# Minibinder design against a Streptomyces beta-hydroxyacyl-ACP dehydratase

Target, beta-hydroxyacyl-ACP dehydratase from Streptomyces: MSTATEVGTRAEVPHGFDRLVELVPGERAVAVRNIPATLPVFDHHFPRHPILPGVLLLESMADLAKAVAGGDPAGWRLASVRGVRWKHFVAPGDQVEITVEVTARTQQTTDVRTTARVEGRVVAAARLLTLVSADEPREGTA

Starting minibinder: PEEVIVAEVEKLVARFHRDAPELDLTLIVDKNPNGYVVRLVAGKDTPEALDAFIASSKRVLESQ

Predicted structure:
């Protein structure tokens, strides 16, 4: 464990995240994304009131879910969403902590619940995101 | 300031629905005395529809 972790601390950080807090493959993950003030979207969304667009949070939730689902993250696609809500604005300088918890699995699907927090406050959540495996044979789960 | 931001979000949501009417995904802004919530409601979703939703949303954001 220590050798791989020591050599590439960011090698295990999922794409689009700055720090991996916890990863239990197939079960759950927690990761942090920093929201830099330099994102070009803040020039227009919104003048004098820079706010992170909710779709970018949804994308981050899906990306972490792909990391939890296992294997190559590119082998998973977001196929269904339920109960997606954005409750509070996320601003430049915020650290968004995203938690993904697996609620069900089949060979070809992974269902998760997701939560995004800033300083402990829930800013967005999804009751259910379903990922489907790209149609790559895994030769069963045996 | 919150009400100003929510009004801008409502305008953006209306533009999204106008520009991508074929997607069976709806953004809803619910306001109440204690705040607001934006919800995404999917009628039927597929990987292609969700990919298109994300791409269309980003395109609307970039066209400002």
């Amino acid at each position: 464990m220590s050798t791989a972790t020591e050599v590439g601390t960011r090698a295990e950080v999922p794409h689009g995240f700055d720090r991996l807090v916890e990863l239990v493959p197939g079960e759950r993950a927690v990761a942090v994304r920093n929201i830099p003030a330099t994102l070009p979207v803040f020039d227009h969304h919104f003048p004098r009131h820079p706010i992170l667009p909710g779709v970018l949070l949804l994308e981050s939730m899906a990306d972490l879910a792909k990391a939890v689902a296992g294997g190559d993250p590119a082998g998973w696609r977001l196929a269904s969403v339920r109960g997606v809500r954005w409750k509070h604005f996320v601003a430049p300088g915020d650290q968004v902590e995203i938690t993904v918890e697996v609620t069900a699995r089949t060979q070809q699907t992974t269902d998760v619940r997701t939560t995004a927090r800033v300083e402990g406050r829930v800013v967005a959540a999804a009751r259910l995101l379903t990922l489907v495996s790209a149609d790559e044979p895994r030769e069963g789960t045996a | 300031p919150e009400e100003v931001i929510v009004a801008e979000v409502e305008k953006l949501v209306a533009r999204f629905h106008r520009d991508a009417p074929e997607l069976d995904l709806t953004l809803i802004v619910d306001k109440n005395p204690n705040g607001y919530v934006v919800r995404l409601v999917a009628g039927k979703d597929t990987p292609e529809a969700l990919d298109a939703f994300i791409a269309s949303s980003k395109r609307v954001l970039e066209s400002q």

All structures and binding outcomes below came from computation, and none was measured.

## The binder's helices

The first candidate was F53L/S57E, in the binder's second helix, where F53 grazed the target's V55 and L58 and S57 rested against V55. It ranked far lower than the starting design. No reliable binding arrangement emerged. A charged glutamate may have suited the nonpolar V55 poorly, or the smaller leucine may have left a gap, but the two effects could not be separated.

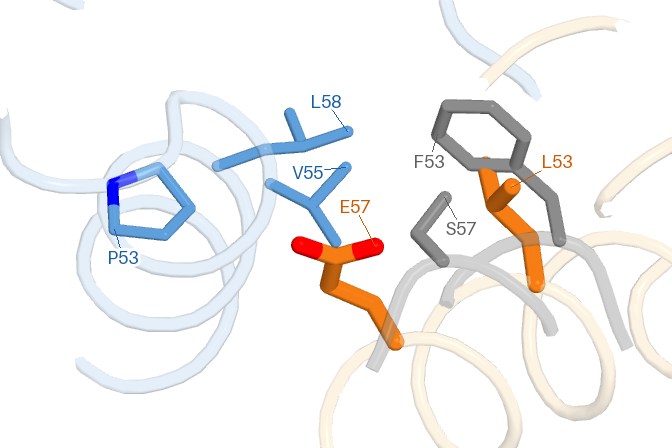
F53L/S57E near target P53, V55 and L58, with old side chains in gray, new ones in orange and target residues in blue. Dashes in these pictures mark polar contacts in a single prediction; the discussion ignores those that don't recur across predictions.

E8T changed a residue of the first helix that lay against the target's F46. The replacement was computed to be strongly unfavorable. T8 still touched F46, and binder R39 gained contact with target R85, so the contacts did not explain the drop. Threonine's short, branched side chain tends to suit helices poorly, which may have mattered.

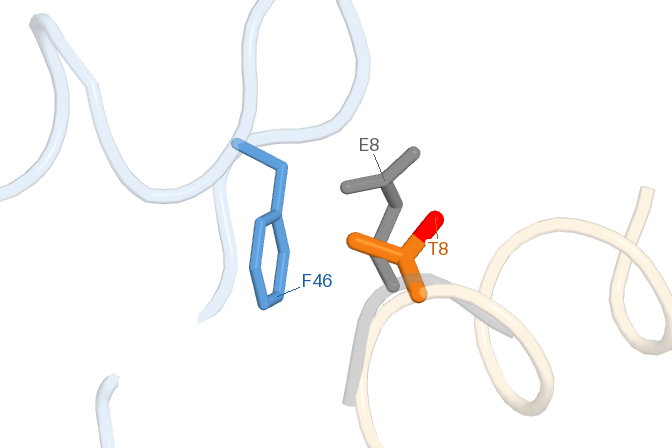
E8T beside target F46.

## The second strand and the contact with target R77

In the binder's second strand, V38 formed a backbone hydrogen bond with the target's W86 and also leaned against that residue. The candidate V38Y ranked lower. Tyrosine kept both interactions and reached target F89, while binder V37 lost contact with target R85. The large ring may have disturbed the fit of the neighboring strand residues.

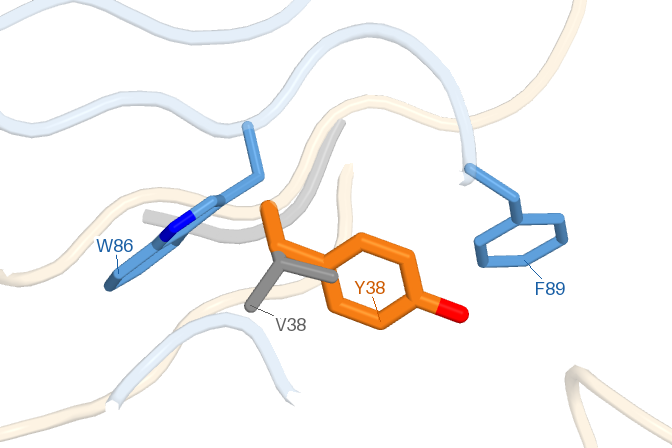
V38Y with target W86 and F89.

P1K/E48Q altered the binder's first residue, which brushed target H49, and a second-helix glutamate that formed a salt bridge with target R77. This candidate ranked far lower. K1 remained at the fringe of H49, and Q48 only skimmed R77. Losing the charge pair was a plausible cause, although the added lysine could also have contributed.

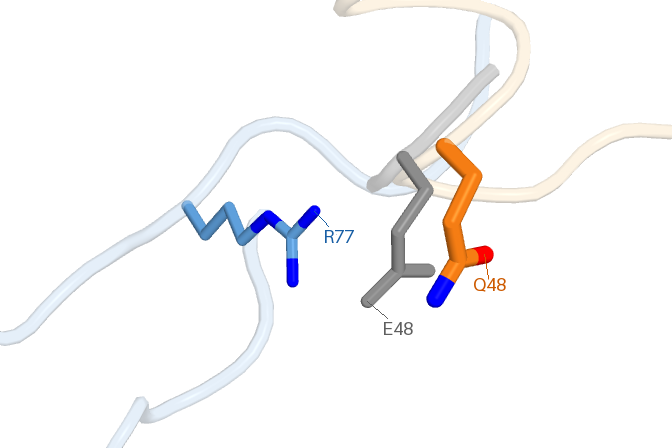
E48Q beside target R77.

Y36M/E48D replaced a strand tyrosine lying against target F89, together with the same partner of R77. The pair was computed to be highly unfavorable, and the binder could not be placed with confidence. Aspartate keeps the negative charge but has less reach, and methionine lacks tyrosine's flat ring. Either might have been responsible, and the starting sequence remained the best design so far.

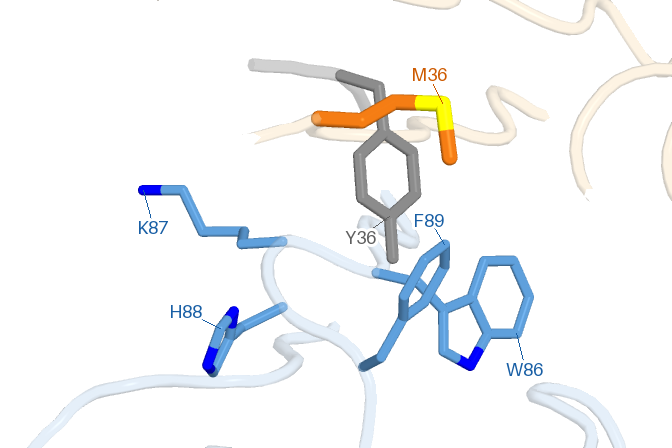
Y36M near target W86, K87, H88 and F89.

## Nonpolar contacts and the helix surfaces

E8M exchanged the binder glutamate lying against target F46 for methionine. It ranked higher and became the best design so far. M8 touched the same phenylalanine. A long, flexible, nonpolar side chain probably covered the ring better than either charged glutamate or short threonine, and methionine also sits comfortably in a helix.

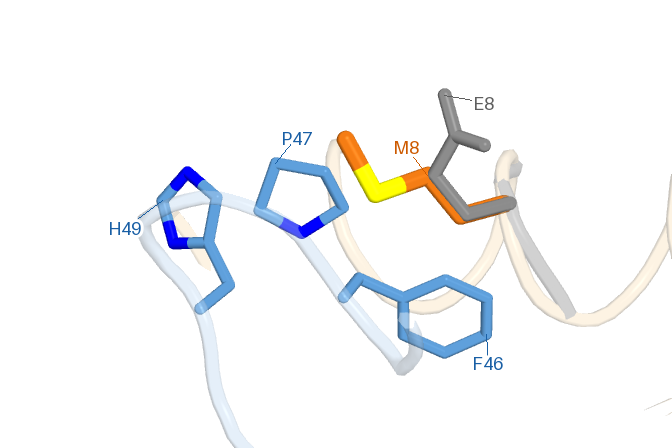
E8M with target F46, P47 and H49.

On that background, P1N/L50A replaced the proline at the edge of target H49 and a second-helix leucine that nestled against target L78, A79, S80 and V81. The candidate ranked far lower, with no dependable model of the complex. Alanine would leave much of that stretch of target strand uncovered, which seemed the likelier explanation, though P1N was not tested separately.

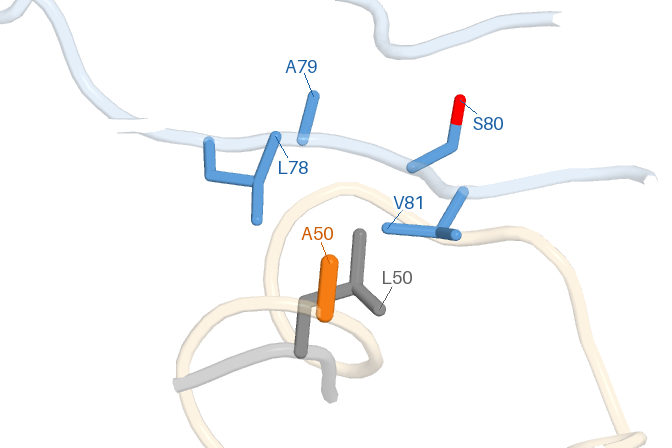
L50A beside target L78, A79, S80 and V81.

L27, in the binder's first strand, touched the target's W86. Its replacement in L27R was computed to be very unfavorable. R27 made no lasting target contact, and a hydrogen bond from binder Y36 to the backbone of target F89 disappeared. A long, charged side chain probably fitted badly in this nonpolar setting.

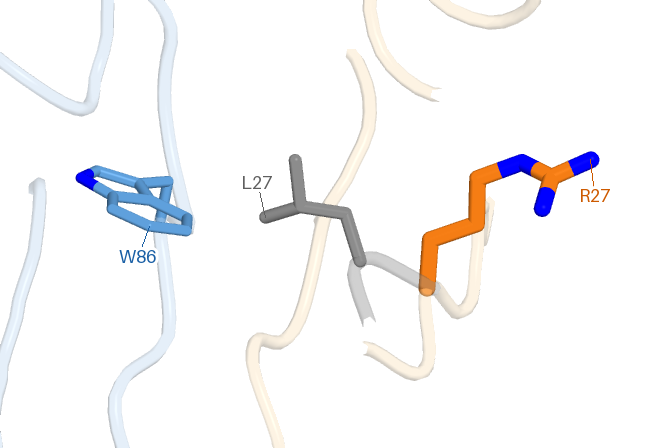
L27R near target W86.

S56H changed a second-helix serine that had no consistent contact with the target. This candidate ranked higher and was carried forward with E8M. The histidine made no consistent contact either, so the interface offered no explanation. Any benefit was presumably indirect, perhaps through the binder's own fold.

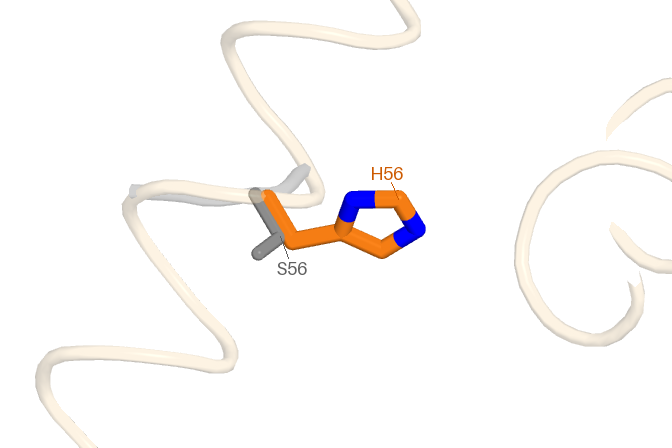
S56H, with no target residue close enough to be drawn.

## Around the target's S80 to F89 segment and V55

I5V/D45E involved both the binder's first helix and a loop. I5 lay among target F46, H49, I51 and F89, while D45 hydrogen-bonded to target S80 and the backbone of V81 and formed a salt bridge with R82. The candidate ranked lower than the E8M/S56H design. V5 kept the same neighbors, and E45 still bonded to S80 and touched V81, but the V81 hydrogen bond and the R82 salt bridge were gone. The longer glutamate may have misplaced its carboxylate, although looser packing by valine could not be excluded.

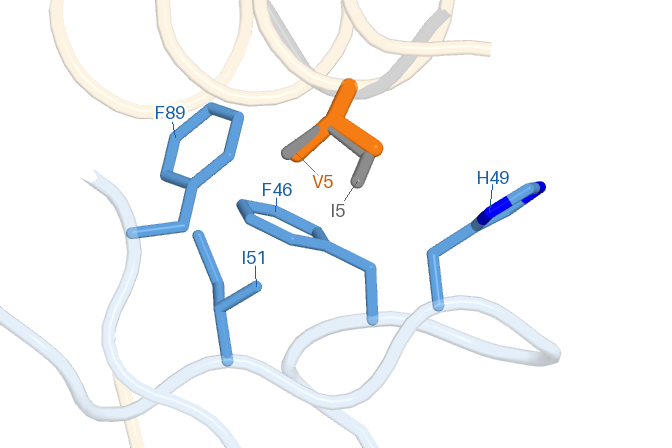
I5V among target F46, H49, I51 and F89.

R39, in the binder's second strand, made only glancing contact with target V84, R85 and W86. Reversing its charge with R39E was computed to be strongly unfavorable. Yet E39 lay against target R85 and formed a salt bridge with it, and binder E2 gained contact with target F89. These contacts did not account for the result, and a new charge pair was evidently no guarantee of a better ranking.

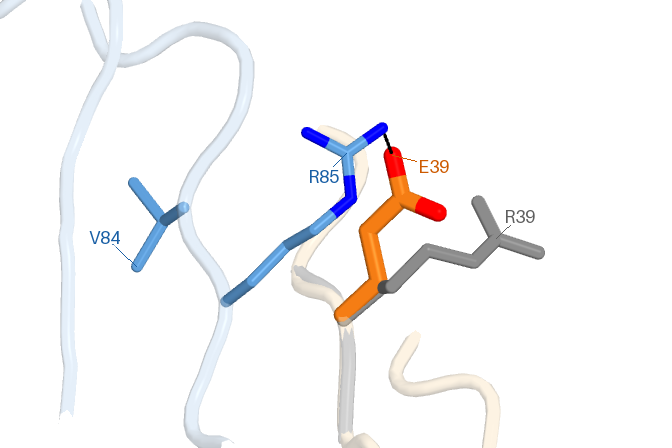
R39E beside target V84 and R85.

F53Y/S57A returned to the second helix, where F53 skimmed target V55 and L58 and S57 sat against V55. It ranked below the best design so far. A57 kept its contact, Y53 brushed only V55, and binder L40 lost contact with target V81. The added hydroxyl may have shifted the packing in this nonpolar area, but the alanine's share was unknown.

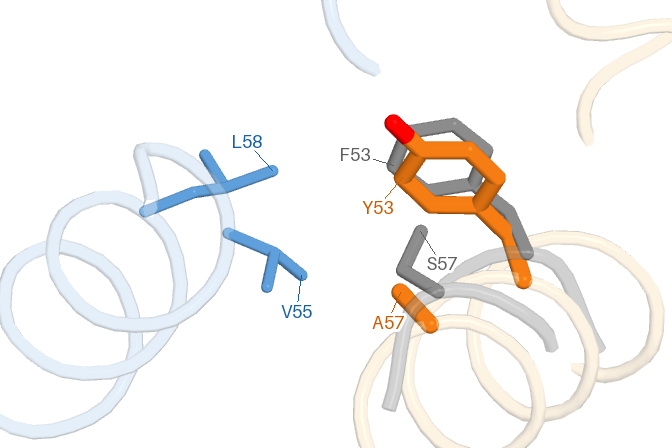
F53Y/S57A near target V55 and L58.

V38N put a polar side chain on the binder residue that touched target W86 and shared a backbone hydrogen bond with it. The replacement was computed to be unfavorable. Both interactions survived, as they had with tyrosine. Taken together, the two results suggested that valine's compact, nonpolar, strand-favoring shape mattered beyond the backbone bond.

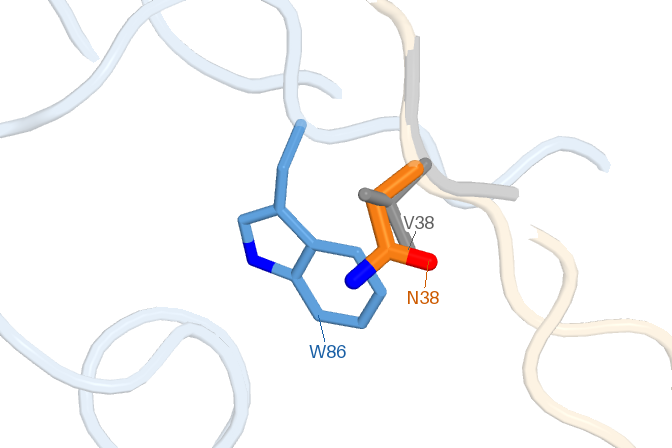
V38N beside target W86.

## The binder's sheet and second helix

L27I swapped the first-strand leucine touching target W86 for its isomer. The candidate ranked about level with the best design so far and was not kept. I27 had no persistent target contact, and binder L50 lost its touch on target S80. Since both isoleucine and arginine gave up W86, the earlier penalty more likely came from arginine's charge or length than from losing that contact.

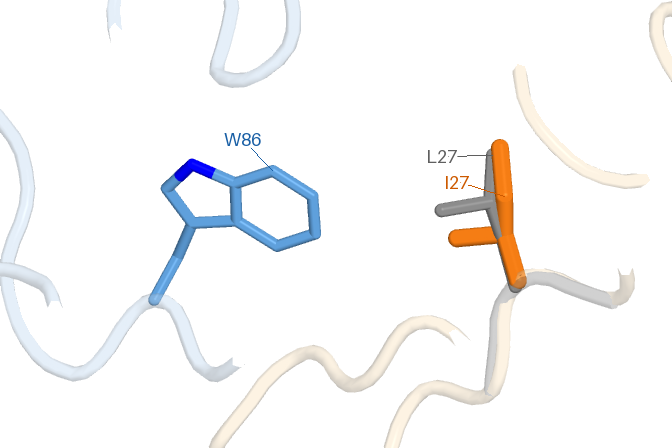
L27I near target W86.

In F53H/L61T, the old phenylalanine had lightly touched target V55 and L58, and the old leucine had rested against target H45 and P53. This pair ranked far lower, and no trustworthy placement of the binder was found. Both replacements made the second helix more polar, which probably weakened its nonpolar face, though neither could be blamed individually.

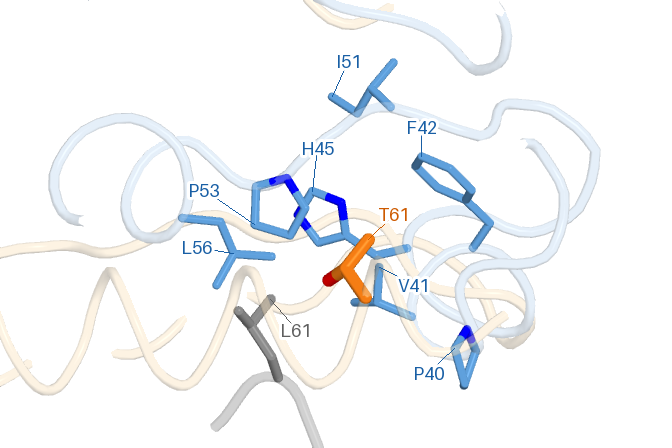
L61T, with the variant laid onto the earlier design's pose, near target P40, V41, F42, H45, I51, P53 and L56.

I28T/R39E combined a change at a first-strand residue that had no regular target contact with the charge reversal at R39, which grazed target V84, R85 and W86. The candidate ranked higher than the E8M/S56H design, and both replacements were kept. The binder shifted on the target, and E39 now formed its salt bridge with target R82, while T28 still made no regular contact. In the first helix region, binder P1 and V4 gained target F89 and I5 gained W86, whereas I5 left H49 and I51 and V9 left F46.

R39E alone had ranked far lower on the same background, so its effect depended on I28T. The threonine may have allowed the new placement indirectly, but it was never tested alone.

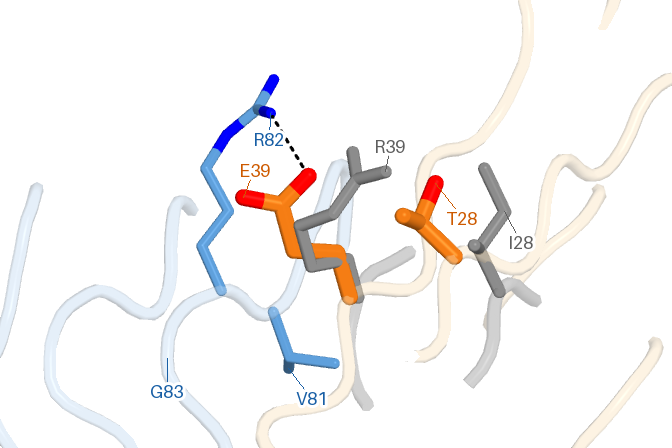
I28T/R39E, with the old binder laid onto the new pose, near target V81, R82 and G83.

## The resulting interface

The best design overall carried E8M/I28T/R39E/S56H. It ranked far higher than the starting design, and its interface was predicted with confidence.

Final minibinder: PEEVIVAMVEKLVARFHRDAPELDLTLTVDKNPNGYVVELVAGKDTPEALDAFIAHSKRVLESQ

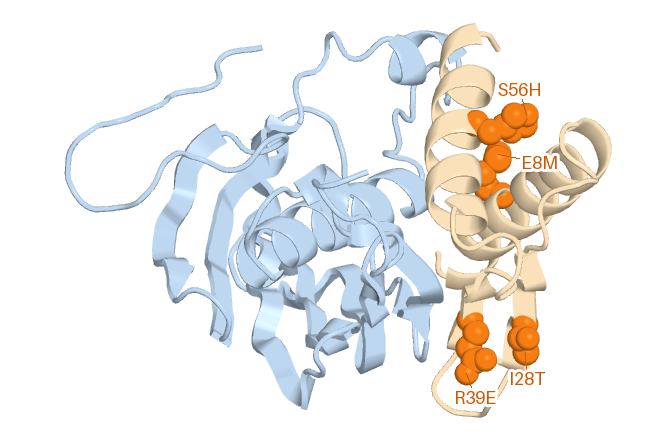
The whole final complex, with the target in pale blue, the binder in pale orange and side chains that differ from the start as orange spheres.

The predictions favored a binder strand paired with the target's exposed backbone. In the final model, binder V38 hydrogen-bonded to target G83 and V84, L40 to V81, and A42 to A79. Position 38, which also touched target W86, did better with valine than with a bulky or polar residue.

Nonpolar side chains flanked this pairing. Binder I5, V6 and V9 covered target W86, while P1, V4 and I5 met F89. Methionine was preferred at position 8, first beside target F46 and finally beside H45. On the second helix, binder L50 lay against target L78 and S80; F53, I54 and S57 surrounded V55; and L61 met H45 and P53.

Complementary charges completed the interface, with binder E39 paired to target R82, D51 to K66 and K58 to E59. Glutamate at 39 was favored only alongside T28, and histidine at 56 was favored without any steady target contact.

The predictions argued against arginine at binder position 27 and threonine at 8. They also disfavored candidates that shrank L50, made L61 polar, or altered F53, D45 or E48, although each of those changes came with a second replacement. Most of these preferences were established before the binder shifted, so they were less certain for the final arrangement.